# Tuning a nanobody against a RelE/ParE family toxin

Target, a bacterial type II toxin-antitoxin system toxin: MRVVRYHPEAREEFLRQVAWYAGFSTRLAERYDRAVRKAEVQAAEAPEQWPPYSFRTRRIIDRTFKFSLVYFHNENEIYVVALAPMQRKPAYWKARLSDG

Starting nanobody: QVQLQESGGGLVQAGGSLRLSCAASGTTFSINIAGWYRQAPGKERELVASIYSNGNTLYADSVKGRFTISRDNAKNTVYLQMNSLKPEDTAVYYCAVIKLRRNGISVYTLYWGQGTQVTVSS

Backbone model:
Amino acid sequence: MRVVRYHPEAREEFLRQVAWYAGFSTRLAERYDRAVRKAEVQAAEAPEQWPPYSFRTRRIIDRTFKFSLVYFHNENEIYVVALAPMQRKPAYWKARLSDG
Amino acid sequence: QVQLQESGGGLVQAGGSLRLSCAASGTTFSINIAGWYRQAPGKERELVASIYSNGNTLYADSVKGRFTISRDNAKNTVYLQMNSLKPEDTAVYYCAVIKLRRNGISVYTLYWGQGTQVTVSS
Repeated sequence: MRVVRYHPEAREEFLRQVAWYAGFSTRLAERYDRAVRKAEVQAAEAPEQWPPYSFRTRRIIDRTFKFSLVYFHNENEIYVVALAPMQRKPAYWKARLSDG
Repeated sequence: QVQLQESGGGLVQAGGSLRLSCAASGTTFSINIAGWYRQAPGKERELVASIYSNGNTLYADSVKGRFTISRDNAKNTVYLQMNSLKPEDTAVYYCAVIKLRRNGISVYTLYWGQGTQVTVSS
């Protein structure tokens, strides 16, 4: 099974959203966390079944919390480059690809 | 058994300042997300400021430039310096810790303090 790893800025995107949702309720923050984990499992189990996206990435959309898990993969890893909010401009995360 | 104890609230005139403190036991701020939230009567609770394990901060637009969140890891305490206070800042202020799992990217649980009242008179 592939290991899931996060670009530091993608991890920061997750943490900011958890803090945001916690303001409304603890339960909502926990549901967001579970939605992100679900997207991770989906990518890890079948990394090539999800739609191609820009710059050789793929994305999994969560319509409840309105984010895309943007990733690329190799045989050992899923690398999450962004937890992209749907309202952000496309490919705002492009620079993260040169970090690895 | 995580406990959060807020202090520093009170009554202050508009334009004044207060410094809130949140001391934690049973967890550490260095590996978790800490935040200040507030709730005014009849309104939803809202995030005011947060500080992350790497030291980055985030502020609500309504408080940017007036409020500063900081952390003292040696005292295991998070602070909220509130300057240029307005009547609209009147609320109960809550400290919270969002405890992460060891992987640093999954939520384990959230802990809340009891709250401290801040009242800004005009």

The site lay mainly on the target's helices, where nonpolar L15, V18, A19 and A22 were bordered by charged E12, R16, D33 and R37. The nanobody met them with its three CDR loops and part of its framework. All structures and binding changes were computed rather than measured.

Numbering is sequential along each chain. Each candidate was compared with the working design, the best so far.

## 1. I33L + L110Q

Under I33L + L110Q, interaction with the target was predicted to be disfavoured. I33 in CDR1 had rested against target L15, and L110 in CDR3 against target A22 and T26. Neither replacement could be placed with confidence, so the cause remained uncertain, and the starting design was kept.

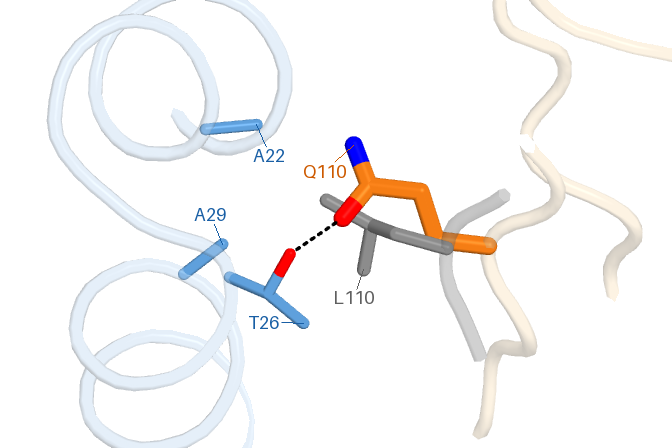
L110Q near target A22, T26 and A29, with the old side chain gray, the new one orange and target residues blue. Only one of the repeated predictions is pictured each time, with dashes for its possible hydrogen bonds; the text follows the consensus of the predictions, so the two can differ.

## 2. N103E + V107G

Given N103E + V107G in CDR3, the nanobody was expected to bind more strongly. E103 only grazed target R11, where N103 had lacked a stable partner. G107 gave up valine's packing against target V18 and D33 but retained the backbone hydrogen bond to D33. The loop may have settled better without that side chain, though neither mutation was isolated. Both entered the working design.

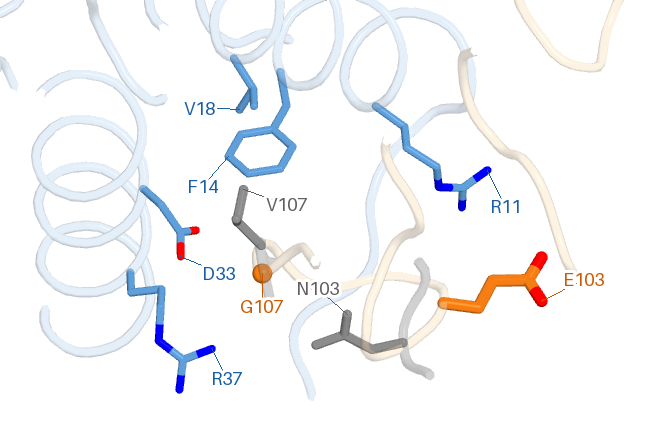
V107G and N103E with target R11, F14, V18, D33 and R37.

## 3. L58D + I105A

With L58D + I105A, predicted binding improved. In CDR2, L58 had merely leaned on target R16, whereas negatively charged D58 formed a salt bridge with it. In CDR3, A105 lost isoleucine's contact with target V4 and only brushed Y6 and E40. The charge pair was the likelier benefit, but the mutations were not separated. Both were carried forward.

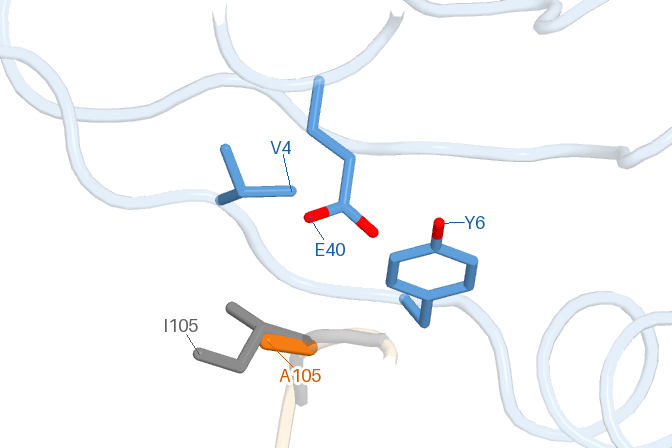
I105A with target V4, Y6 and E40.

## 4. Y108F

When the nanobody carried Y108F, its computed affinity held about steady. Y108 in CDR3 had lain against target F14, V18, A29 and D33 and hydrogen-bonded to the backbone of E30. Phenylalanine lost that bond and the F14 contact but kept most of the packing, suggesting that the ring mattered more than its hydroxyl. Y108 stayed.

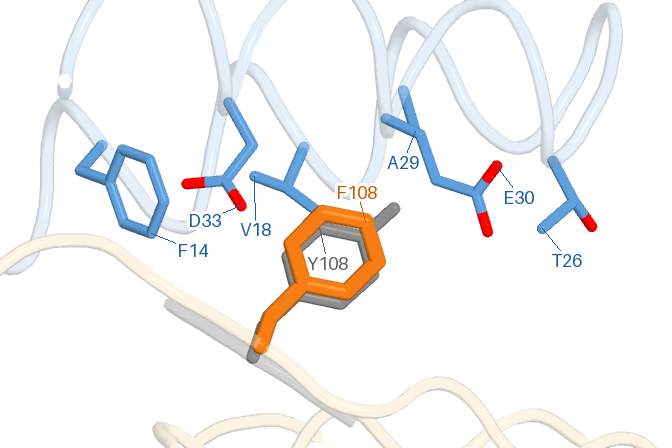
Y108F with target F14, V18, A29, E30 and D33.

## 5. G107W

Under G107W, the modelled interaction was strongly disfavoured. Tryptophan kept the backbone bond to target D33 and added contacts with Y6, F14 and R37. However, nanobody L100 lost target F14, and CDR2 rearranged its contacts with target E12. The bulky ring may have disturbed the wider fit, and it was discarded.

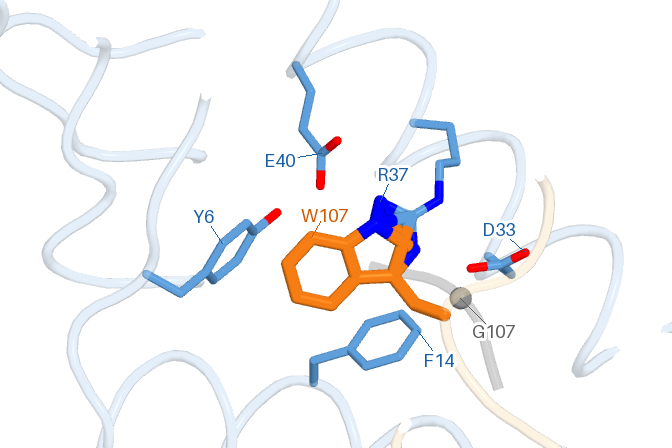
G107W with target Y6, F14, D33 and R37.

## 6. I98G + G107V

Given I98G + G107V, the nanobody was expected to bind far less strongly. Removing the side chain at CDR3 position 98 abolished packing against target V18 and A19. V107 touched target R37 but lacked the backbone bond to D33, and nanobody L100 lost target L15. Either mutation could have loosened the interface, and neither was kept.

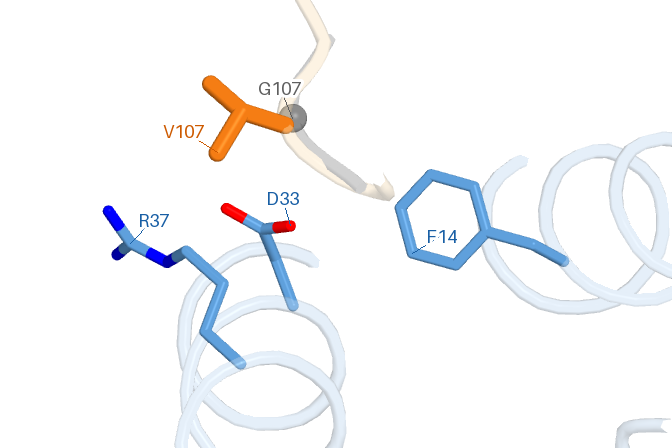
G107V with target F14, D33 and R37.

## 7. Y52K + E103W

With Y52K + E103W, predicted binding weakened. Y52 in CDR2 had packed against target E12 and R16. Lysine retained only the R16 contact, bringing two positive charges together. Since neither residue at 103 made a lasting contact, repulsion was the more plausible cause. The pair was rejected.

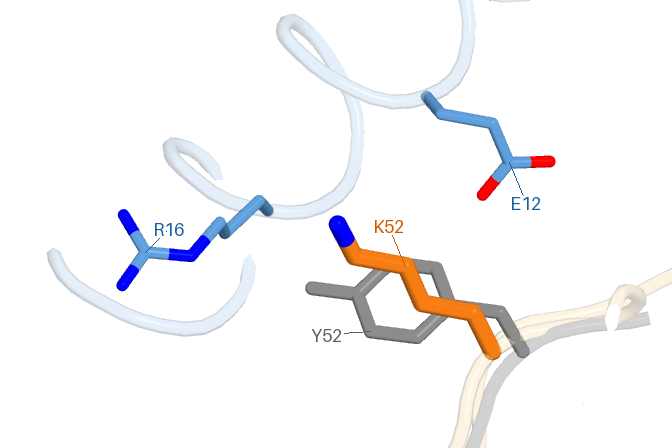
Y52K with target E12 and R16.

## 8. S106T

When the nanobody carried S106T, its computed affinity was essentially unchanged. Threonine preserved this CDR3 position's side-chain hydrogen bond to target E40 and its contact with F14, while exchanging V36 for Y6. Backbone bonds from 106 to target E40 and from G107 to target D33 disappeared, without evident cost. Serine remained.

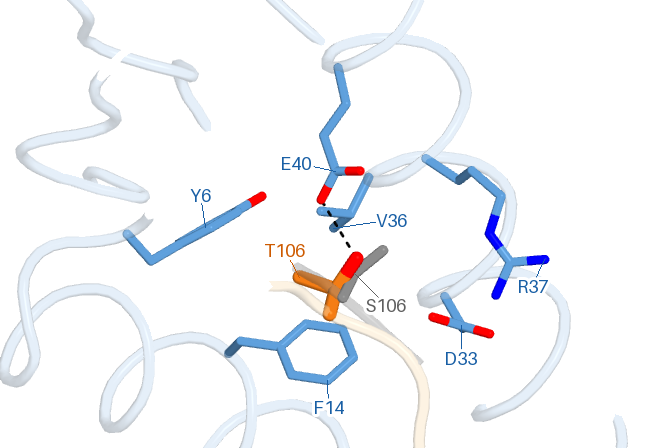
S106T with target Y6, F14, D33, V36 and E40.

## 9. Y52F

Under Y52F, interaction with the target was predicted to be favoured. Both rings packed against target E12 and R16, so the contacts did not explain the gain. Tyrosine's hydroxyl, which had no hydrogen bond to the target at this stage, may have been costly to bury. F52 joined the working design.

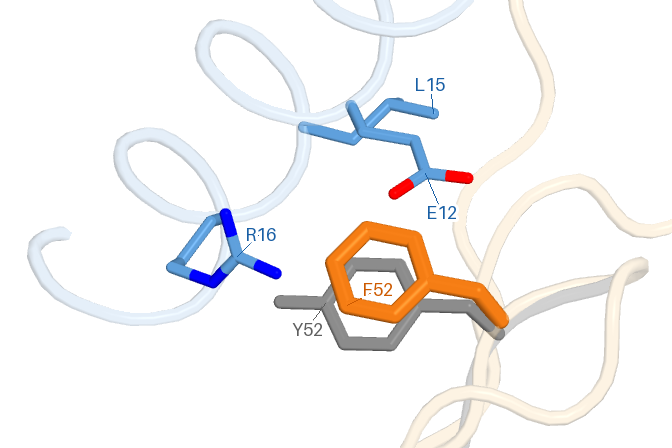
Y52F with target E12, L15 and R16.

## 10. G104S

Given G104S, the nanobody was expected to bind about as strongly. G104 in CDR3 had formed a backbone-to-backbone hydrogen bond with Y6 on a target strand, while serine found no consistent partner. That bond appeared dispensable on its own, but glycine was retained.

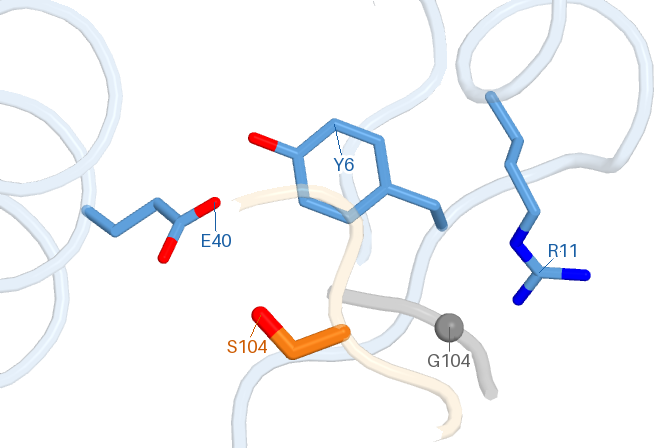
G104S with target Y6, R11 and E40.

## 11. G104S + S106T

With G104S + S106T, predicted binding weakened, although each mutation had been tolerated alone. S104 again lost the bond to target Y6. This time T106, though packed against target Y6, F14 and V36, made neither of serine's hydrogen bonds to E40. Losing both attachments was probably too much for the loop, and the pair was dropped.

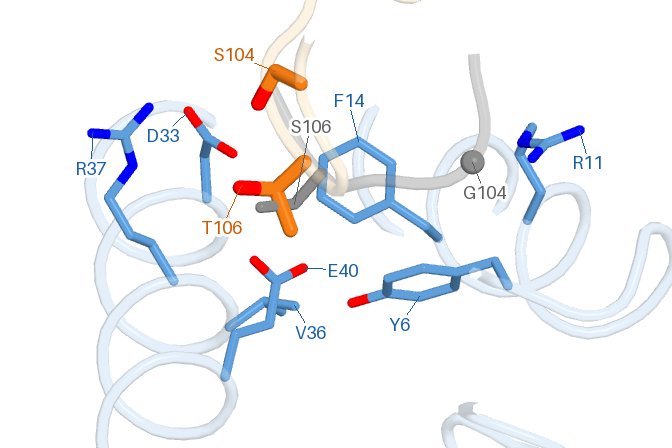
S106T and G104S with target Y6, F14, V36 and E40.

## 12. F52G + G107F

When the nanobody carried F52G + G107F, its computed affinity fell. G52 barely reached target E12 and left R16, while nanobody N54 and N56 lost their hydrogen bonds to E12, although S53 gained bonds to it. F107 kept the backbone bond to target D33 and pressed against F14, R37 and E40. Lost CDR2 packing, added CDR3 bulk or both could have been responsible. Neither mutation was adopted.

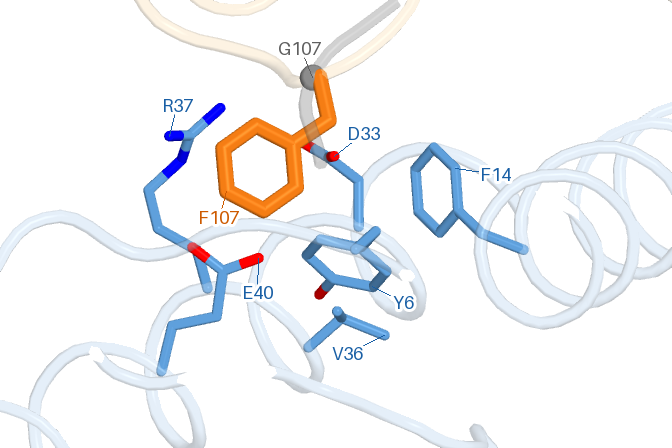
G107F with target F14, D33, R37 and E40.

## 13. N32D + G104S

Under N32D + G104S, the modelled interaction was largely unaffected. Aspartate, similar in size to asparagine, maintained this CDR1 position's contact with target L15. S104 traded the bond to target Y6 for a contact with R5. The working design was unchanged.

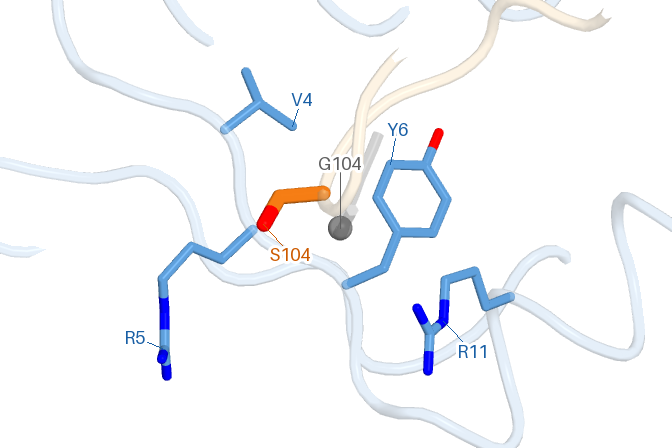
G104S with target V4, R5, Y6 and R11.

## 14. I33L

Given I33L, the nanobody was expected to bind more strongly. Isoleucine had touched only target L15, whereas leucine also reached A19, and nanobody F52 and I98 gained contacts with L15. Leucine's different branching apparently suited this nonpolar patch, and it was carried forward. This cast suspicion on L110Q in the first candidate, although the background had since changed.

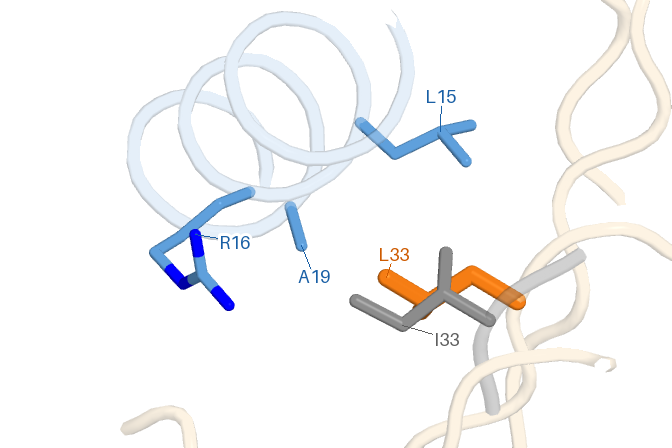
I33L with target L15, R16 and A19.

## 15. Y108F

With Y108F in the updated working design, predicted binding again held about steady. The ring still lay against target V18, A29 and D33, and packing against E30 replaced the hydrogen bond to its backbone. The hydroxyl again seemed optional, but tyrosine was kept.

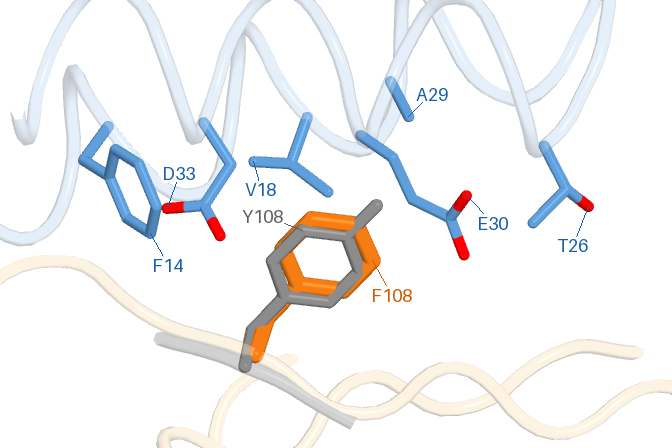
Y108F with target F14, V18, A29, E30 and D33.

## 16. F52M

When the nanobody carried F52M, its computed affinity changed little. Methionine covered target E12, L15 and R16 just as phenylalanine had, suggesting that nonpolar bulk sufficed without an aromatic ring. F52 stayed.

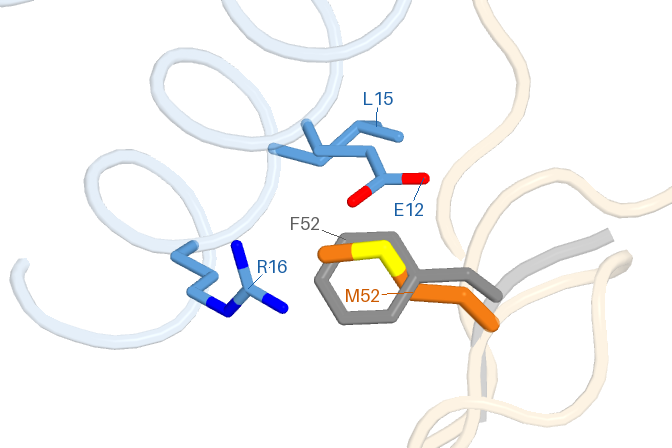
F52M with target E12, L15 and R16.

## The best design

Candidate 14 was the best overall, combining I33L + Y52F + L58D + N103E + I105A + V107G. It was predicted to bind far better than the starting nanobody, with a confidently modelled interface.

Its sequence: QVQLQESGGGLVQAGGSLRLSCAASGTTFSINLAGWYRQAPGKERELVASIFSNGNTDYADSVKGRFTISRDNAKNTVYLQMNSLKPEDTAVYYCAVIKLRREGASGYTLYWGQGTQVTVSS

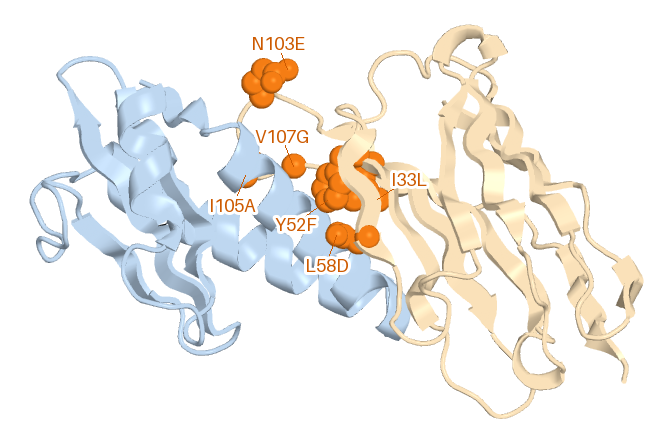
The whole final complex, with the target pale blue, the nanobody pale orange and the side chains that differ from the start as orange spheres.

## What this target wants

The predictions favoured nonpolar side chains over target L15, V18 and A19, supplied by nanobody L33, I98 and L100, with phenylalanine or methionine at 52. Around that core, nanobody D58 paired with target R16, while N54 and N56 hydrogen-bonded to target E12. In CDR3, the models favoured glycine at 107, its backbone bonded to target D33, and accepted either tyrosine or phenylalanine at 108.

They argued against tryptophan at 107, and against losing the bonds from 104 and 106 to target Y6 and E40 together. Lysine or glycine at 52, glycine at 98, valine or phenylalanine at 107 and glutamine at 110 also looked unfavourable, though each was tested only alongside another mutation.